The target is a TfoX N-terminal domain-containing protein, and the sequence used here may be only one domain of it. The site is an exposed stretch of β-strand, together with neighbouring strands, loops and the N-terminal tail. The binder is a 120-residue nanobody (VHH), numbered sequentially along its chain and not by an antibody scheme.

Target sequence: MPAPLPDYVTHSVELLSPLGAVRILRMFGGFGLYVDDVFMALVANEQLYLKADDTTRGRFEAAGCRPFVYEGGSKTVTMSYWTAPDDALESPALMLPWARLAFEAGLRARAAKTRTKRPPTRGKSSS

Starting nanobody: DVQLVESGGGLVQPGGSLRLSCAASGDTSRIVAMGWYRQAPGKQRELVATIIDGEGPKYADSVKGRFTISRDNAKNTVYLQMNSLRPEDTAVYYCNAQKFGSGNYSYDYWGQGTLVTVSS

This is the structural model for those sequences.
């Protein structure tokens, strides 16, 4: 049986649950959260952070959210995950708009990876 | 039901380089993270580097700028390029994989380890 999850992790899972099925990855120093097999959040230092990208980052900034600061990491890594507004932590309904932004960023990242990392097709073979 | 086989360890001088490989076999579906941990004599096992599906690589502070993790999905293989090696990098290096089963929580799988010795 896996060890019991900290209450803060279970609260984060509850906040994301209206979006879809949440799965939990144990990470060094925290937890990663997948919703419907899309990596879109992490929990570090008892804080929930949501995935952002160039399309959505401005929304988090404009709302006064704070970026996840990865010690020793590049600026790009630091700008990839953000808190939600404080009121979103109060209920899943208030979290949902922010969770959708994170999920969409996760989908874009997955789609970009599939497009760029797909092996050569028959129509692309040399010789 | 996942087997991990490390290779590439050995003896190297300070400032040298090594490349570790870890090949995953068996039921590799739903592997969501692969990476490297290390354990020096008398110390606890510690994270070196990991790649998580849907996320970029993560490194321990002690190896940033010197080590690079990469993954070849076609071969289910993860690599650790270790440059500018130091005596304190001497350890057994363990491959780790995390996989989702039928539950909502990931499980760890470990290789047997490969020894890296950095000595003048």
């Amino acid at each position: 049986m896996p060890a019991p999850l900290p209450d803060y992790v279970t609260h984060s899972v509850e906040l994301l649950s209206p979006l879809g099925a949440v799965r939990i990855l144990r990470m060094f120093g925290g937890f990663g959260l997948y919703v419907d097999d899309v990596f879109m959040a992490l929990v570090a230092n008892e804080q929930l952070y949501l995935k952002a990208d160039d399309t959505t980052r401005g929304r988090f900034e404009a709302a006064g959210c704070r970026p996840f600061v990865y010690e020793g990491g590049s600026k790009t890594v630091t700008m990839s995950y953000w808190t939600a507004p404080d009121d979103a932590l109060e209920s899943p309904a208030l979290m949902l708009p922010w969770a959708r932004l994170a999920f969409e960023a996760g989908l874009r990242a997955r789609a970009a990876k599939t497009r760029t990392k797909r092996p050569p097709t028959r129509g692309k073979s040399s010789s | 039901d996942v087997q991990l086989v490390e290779s590439g360890g050995g003896l190297v001088q300070p400032g040298g380089s090594l490349r570790l490989s870890c090949a995953a076999s068996g039921d590799t579906s739903r592997i969501v993270a692969m990476g490297w941990y290390r354990q020096a004599p008398g110390k606890q096992r510690e994270l070196v580097a990991t790649i998580i599906d849907g996320e970029g690589p993560k490194y321990a502070d002690s190896v940033k700028g010197r080590f690079t993790i990469s993954r070849d999905n076609a071969k289910n293989t993860v690599y650790l390029q270790m440059n500018s090696l130091r005596p304190e990098d001497t350890a057994v290096y363990y491959c780790n994989a995390q996989k989702f089963g039928s539950g909502n929580y990931s499980y760890d799988y470990w290789g047997q380890g490969t020894l890296v010795t950095v000595s003048s």

At the outset, the binder's CDR3 runs along target residues R23 to R26, and its CDR2 lies against target M27, Y34, F39 and Y81. Each round mutates the working design, meaning the best one so far, and is compared with it. None of these nanobodies has been made or assayed, so every structure and every effect on binding is a prediction.

Round 1 makes the mutation F100S in CDR3, and predicted affinity decreases sharply. The binder's F100 rests against target R23, I24 and Y34, whereas the serine variant cannot be placed on the target with any confidence. A small hydroxyl side chain covers little of the surface that a phenyl ring does, so the ring probably helps anchor the loop. F100 stays.

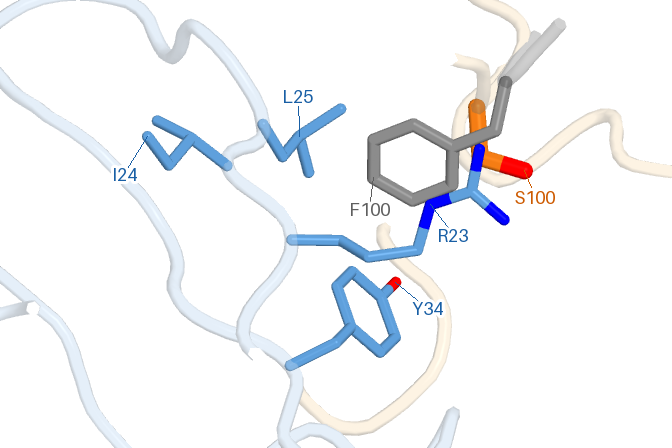
F100S near target R23, I24, L25 and Y34, with the variant laid onto the earlier design's pose; in the close-ups the old side chain is gray, the new one orange and target residues blue. Throughout, dashed lines are the polar contacts of just the one model drawn; only those that persist from model to model count as bonds in the text.

Round 2 tries K58L in CDR2, which leaves the modelled interface about as good as before. The lysine only grazes target F28, while the leucine leans on target Y70. Elsewhere, the salt bridge between binder R30 and target D37 disappears. The gain and the loss may offset each other, and the working design keeps its lysine.

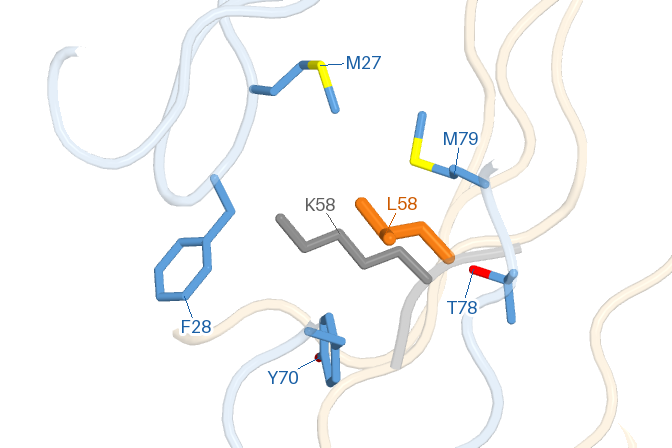
K58L with target M27, F28, Y70, T78 and M79.

With Q98R in round 3, the modelled interface deteriorates badly. The binder's Q98, in CDR3, lies against target L25 and hydrogen-bonds to the backbone of target R26. With arginine there, no reliable binding mode emerges. The longer side chain probably does not fit where the amide does, and it would also bring a positive charge close to R26. The mutation is dropped.

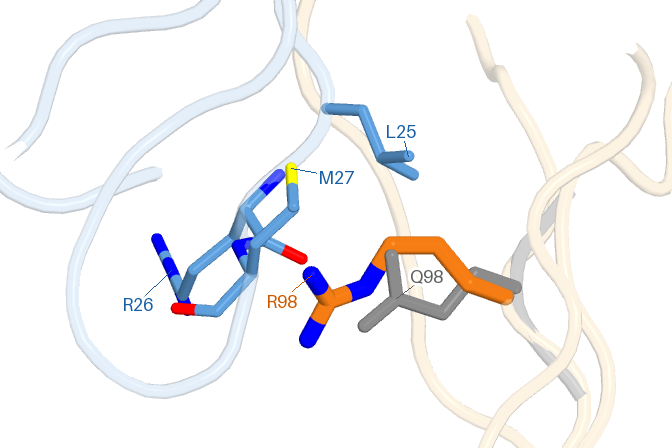
Q98R, laid onto the earlier design's pose, beside target L25, R26 and M27.

Round 4 introduces G103K in CDR3, and predicted affinity increases. Glycine and lysine both hydrogen-bond through their backbone to target R23, so the new side chain adds no evident contact. Farther away, binder D61 in the framework now meets target G72 and hydrogen-bonds to the backbone of target G73, while the binder's R30 loses its salt bridge to target D37. Replacing a flexible glycine may steady the loop, but the local contacts do not explain the gain. K103 enters the working design.

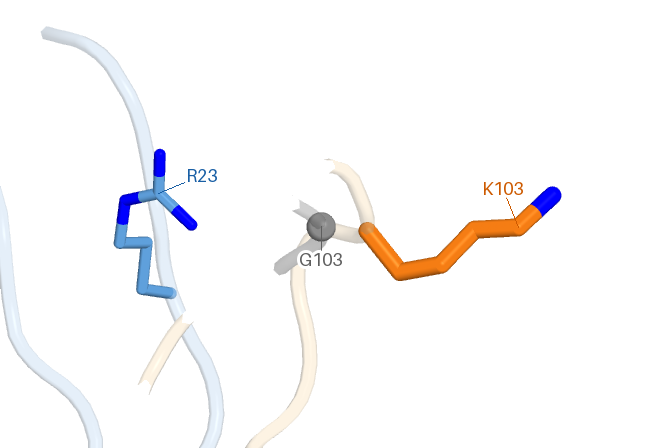
G103K next to target R23.

In round 5, Y105R causes a large decrease in predicted affinity. This CDR3 position faces the target's N-terminal tail, where the tyrosine sits against P2 and the arginine instead touches L5. Aromatic rings stack well on proline, and losing that pairing may be costly in this version of the loop, although so small a change in contacts hardly accounts for the size of the drop. The working design retains Y105.

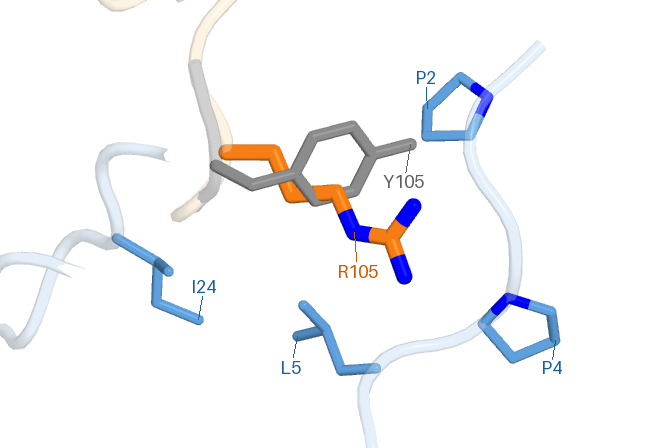
Y105R among target P2, P4, L5 and I24.

Round 6 combines E55L, N104I and Y105R, and the modelled interface improves. In CDR2, the binder's E55 touches target F39 and Y81, with a hydrogen bond to Y81 and a salt bridge to target K51. Leucine gives up those polar bonds but keeps both aromatic neighbours and adds target M27, a largely nonpolar setting that suits it. In CDR3, N104 offers only a backbone-to-backbone hydrogen bond with target I24. Isoleucine preserves that bond and also nestles among target V13, V22 and I24. The binder's R105 leaves target P2, touches L5 and now hydrogen-bonds to the backbone of A3.

Contacts shift elsewhere too. Binder R30 regains its salt bridge with target D37, binder V32 meets target Y34, and binder K58 meets target Y70. Binder D61 loses its contacts with target G72 and G73, and binder S106 loses a hydrogen bond to the backbone of target R26. The added hydrophobic packing is a plausible source of the gain, but no single mutation can be credited. Y105R, harmful alone, is either tolerated in this company or outweighed by it. All three mutations are carried forward.

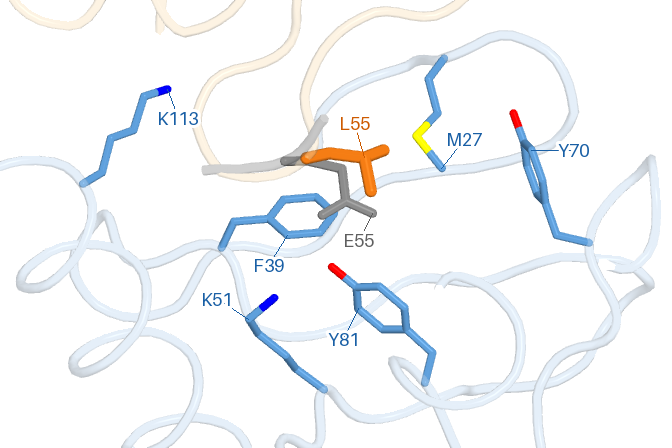
E55L with target M27, F39, K51, Y70, Y81 and K113.

Round 7 lengthens an acidic side chain in CDR2 with D53E, and predicted affinity is essentially unchanged. Either residue hydrogen-bonds to target Y34 through its own backbone, which likely explains why an extra methylene matters so little. The working design keeps D53.

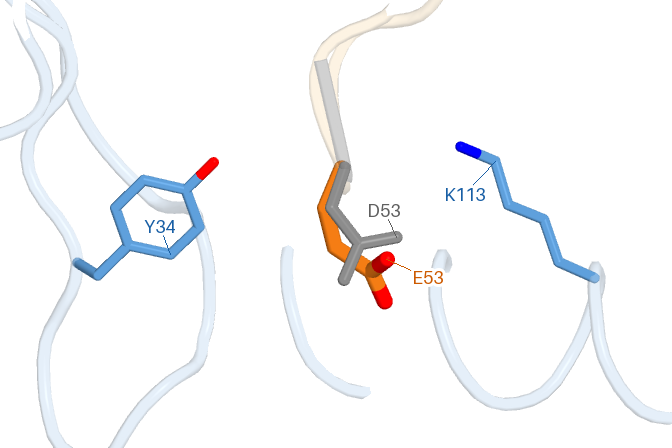
D53E near target Y34 and K113.

Q98Y follows in round 8, and predicted affinity decreases steeply. In place of the glutamine's contact with target L25 and its hydrogen bond to the backbone of R26, the model offers no dependable pose at all. Tyrosine is uncharged, so charge repulsion cannot be the whole story at this position. What it shares with arginine is greater bulk and the absence of glutamine's amide. Q98 remains.

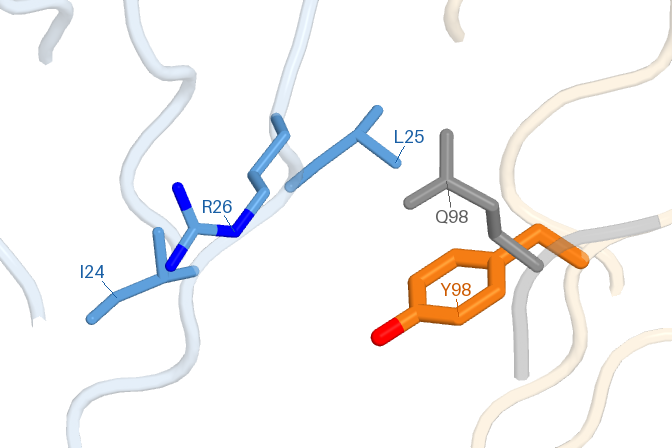
Q98Y, laid onto the earlier design's pose, by target I24, L25 and R26.

Round 9 returns to K58L, and this time the modelled interface improves. In the current working design the lysine lies against target Y70, whereas the leucine merely brushes target M27. Binder D61 recovers its contact with target G72, and binder V32 loses its contact with target Y34. The leucine's own contacts do not explain the gain, which may come from a small adjustment in how the nanobody sits. The same mutation was neutral in round 2, so its value appears to depend on the surrounding sequence. L58 is adopted.

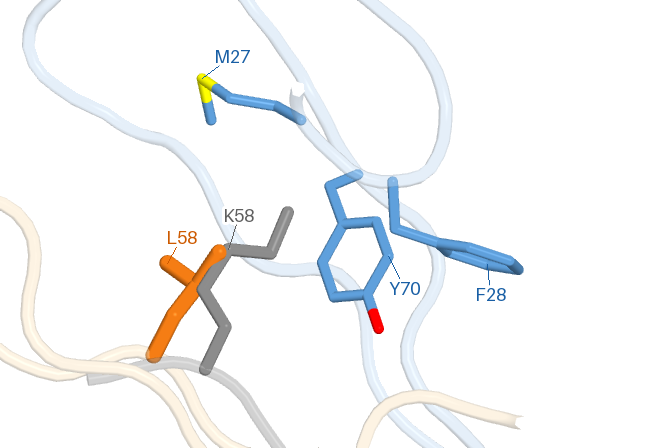
K58L with target M27, F28 and Y70.

In round 10, Q98F makes the modelled interface deteriorate severely. The glutamine lies against target L25 and R26 and hydrogen-bonds to the R26 backbone. With phenylalanine the nanobody takes a different pose, in which the ring contacts target L96 and R100, away from the original site. Arginine, tyrosine and phenylalanine together suggest a snug position that needs a modestly sized hydrogen-bonding side chain. The glutamine is kept.

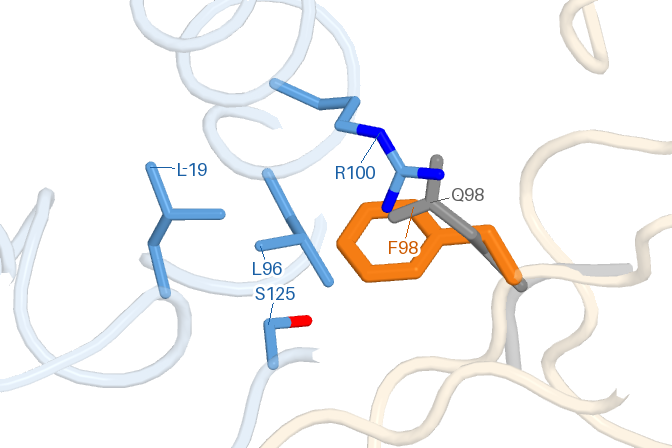
Q98F with target L19, L96, R100 and S125, the old binder laid onto the new pose.

Round 11 adds a methyl group to CDR2 with G54A, and predicted affinity decreases. The glycine lies just within reach of target F39 and Y81. Alanine makes firmer contact with F39, but its neighbours suffer: binder I52 loses F39, and binder D53 loses its backbone hydrogen bond to target Y34. Binder D61 also parts from target G72, though binder V32 regains Y34. The methyl probably nudges the loop out of its close fit, and G54 stays.

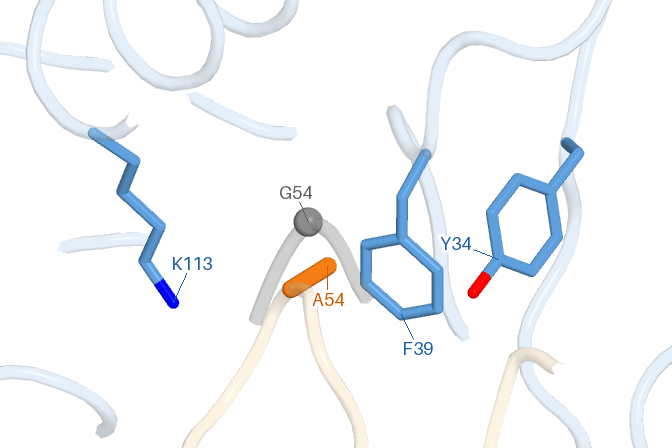
G54A beside target Y34, F39 and K113.

G101S, in round 12, makes no appreciable difference to the modelled interface. The CDR3 glycine has only a glancing contact with target R23, and the serine forms a backbone hydrogen bond to it. Meanwhile binder I104 slips away from target V13, which may cancel any benefit. The mutation is not taken up.

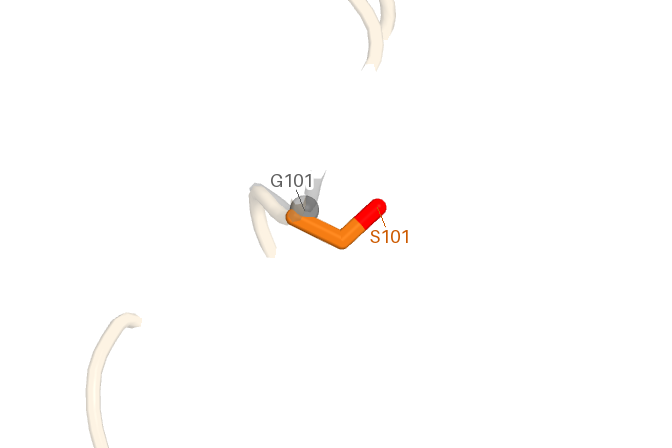
G101S, with no target residue close enough to be drawn.

Round 13 places V32F in CDR1, and predicted affinity decreases greatly. The valine sits at the margin of target L25 and Y34, and the phenylalanine variant has no trustworthy docked arrangement. A light contact does not necessarily mean spare room: the ring may crowd the target or the binder's own loops. V32 is retained.

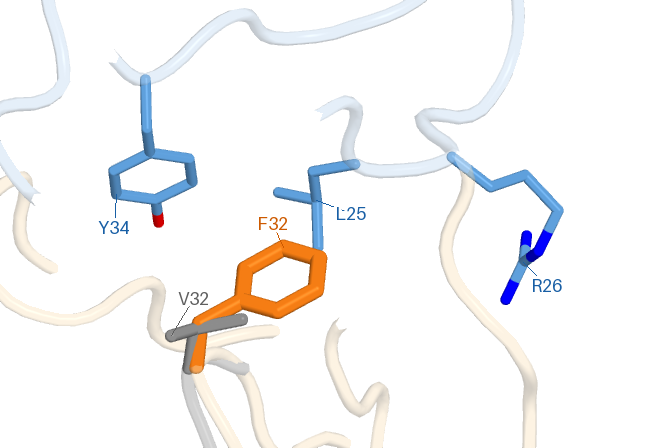
V32F, laid onto the earlier design's pose, near target L25, R26 and Y34.

Round 14 brings together R30G, R105S and S106M, and the modelled interface deteriorates drastically. Glycine at binder position 30 forfeits the salt bridge to target D37. Serine at 105 loses the arginine's hold on target A3 and L5, and neither new residue keeps a consistent contact. Methionine at 106 spreads over target I24, L25 and R26, but lacks the serine's backbone-to-backbone hydrogen bond with I24.

Binder I104 loses its own backbone bond to I24 as well, shifting from target V22 toward L5, and binder D61 leaves target G72. The pairing of CDR3 with the target strand thus seems to come undone, though the damage cannot be assigned to any one mutation. None is kept.

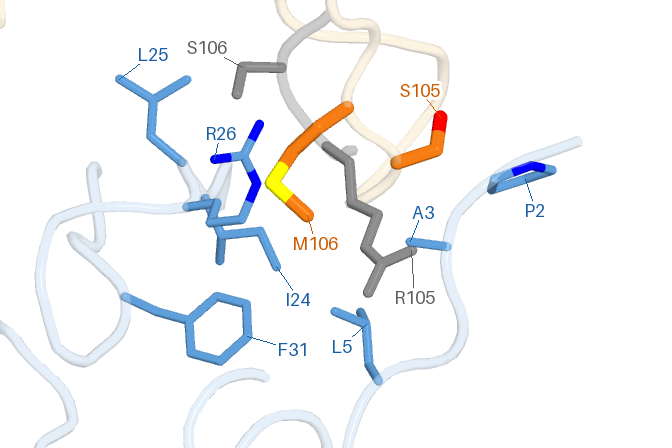
S106M and R105S with target P2, A3, L5, I24, L25, R26 and F31.

Round 15 tests R30H alone, and predicted affinity holds about level. The CDR1 arginine forms a salt bridge with target D37 but also sits near the like-charged target R23, while histidine has no lasting contact with the target. Attraction and repulsion may roughly balance here. This makes the lost salt bridge a less likely cause of the drop in round 14. The working design keeps R30.

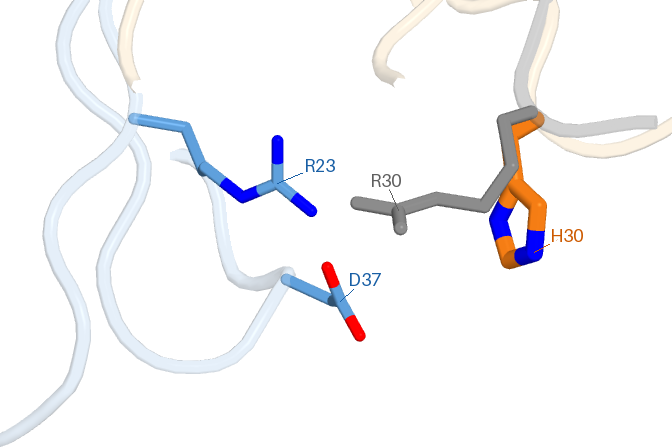
R30H near target R23 and D37.

With D108Y in round 16, predicted affinity decreases. The binder's D108, in CDR3, forms a salt bridge with target R26. Tyrosine can lie against that arginine but offers no opposite charge, and the hydrogen bond from binder Y37 in the framework to R26 is lost too. The aspartate probably holds R26 where both partners can reach it, and it stays.

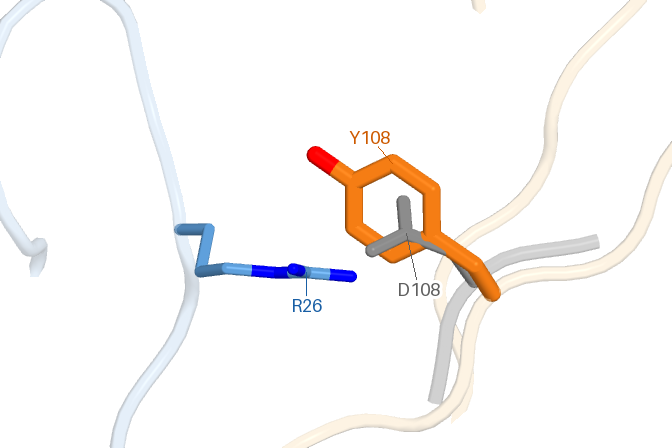
D108Y next to target R26.

Round 17 makes the mutation I104Y, and the modelled interface deteriorates. Tyrosine keeps the backbone hydrogen bond and side-chain contact with target I24, but loses the isoleucine's contacts with target V13 and V22. A compact, branched side chain seems to fit this aliphatic patch better than a long, flat ring with a polar tip. I104 remains.

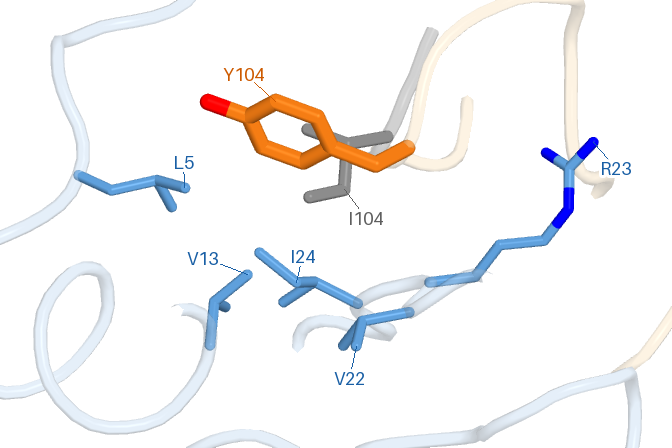
I104Y among target L5, V13, V22, R23 and I24.

The best design overall is the one from round 9, carrying E55L, K58L, G103K, N104I and Y105R. Its predicted affinity is far higher than that of the starting nanobody, and its interface is modelled with confidence.

Final nanobody: DVQLVESGGGLVQPGGSLRLSCAASGDTSRIVAMGWYRQAPGKQRELVATIIDGLGPLYADSVKGRFTISRDNAKNTVYLQMNSLRPEDTAVYYCNAQKFGSKIRSYDYWGQGTLVTVSS

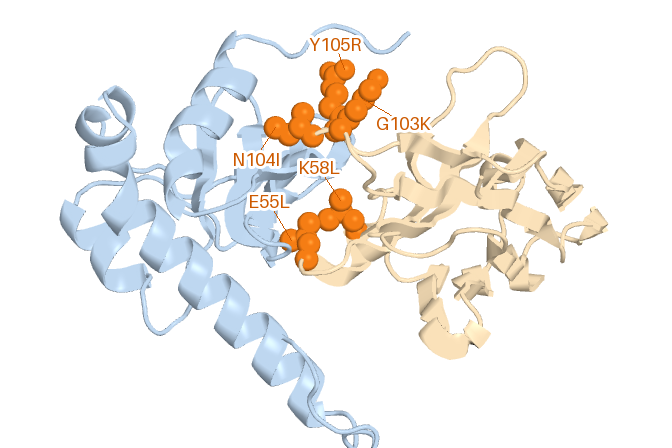
The whole final complex, with the target pale blue, the binder pale orange and the side chains that differ from the start as orange spheres.

Against this target, the predictions favor a CDR3 that pairs with the exposed strand, with binder positions 104 and 106 hydrogen-bonding backbone to backbone with target I24. Around that pairing, they favor glutamine at binder position 98 for the backbone of target R26, an aromatic ring at 100 against target R23, I24 and Y34, and a branched aliphatic side chain at 104 for target V13 and V22. An acid at binder position 108, supported by binder Y37, suits the charge of target R26. In CDR2, the best design covers target M27, F39 and Y81 with the hydrophobic I52 and L55, although L55 is only ever assessed alongside other mutations.

Lysine at binder position 103 and leucine at 58 are favored for reasons their own contacts do not reveal, and the effects at 58 and 105 may depend on the rest of the sequence. Binder positions 30, 53 and 101 tolerate the single substitutions tried. The predictions argue against bulky replacements at binder positions 32 and 98, even a methyl at 54, a small polar residue at 100, tyrosine at 104 or 108, and changes that pull the CDR3 backbone away from the target strand.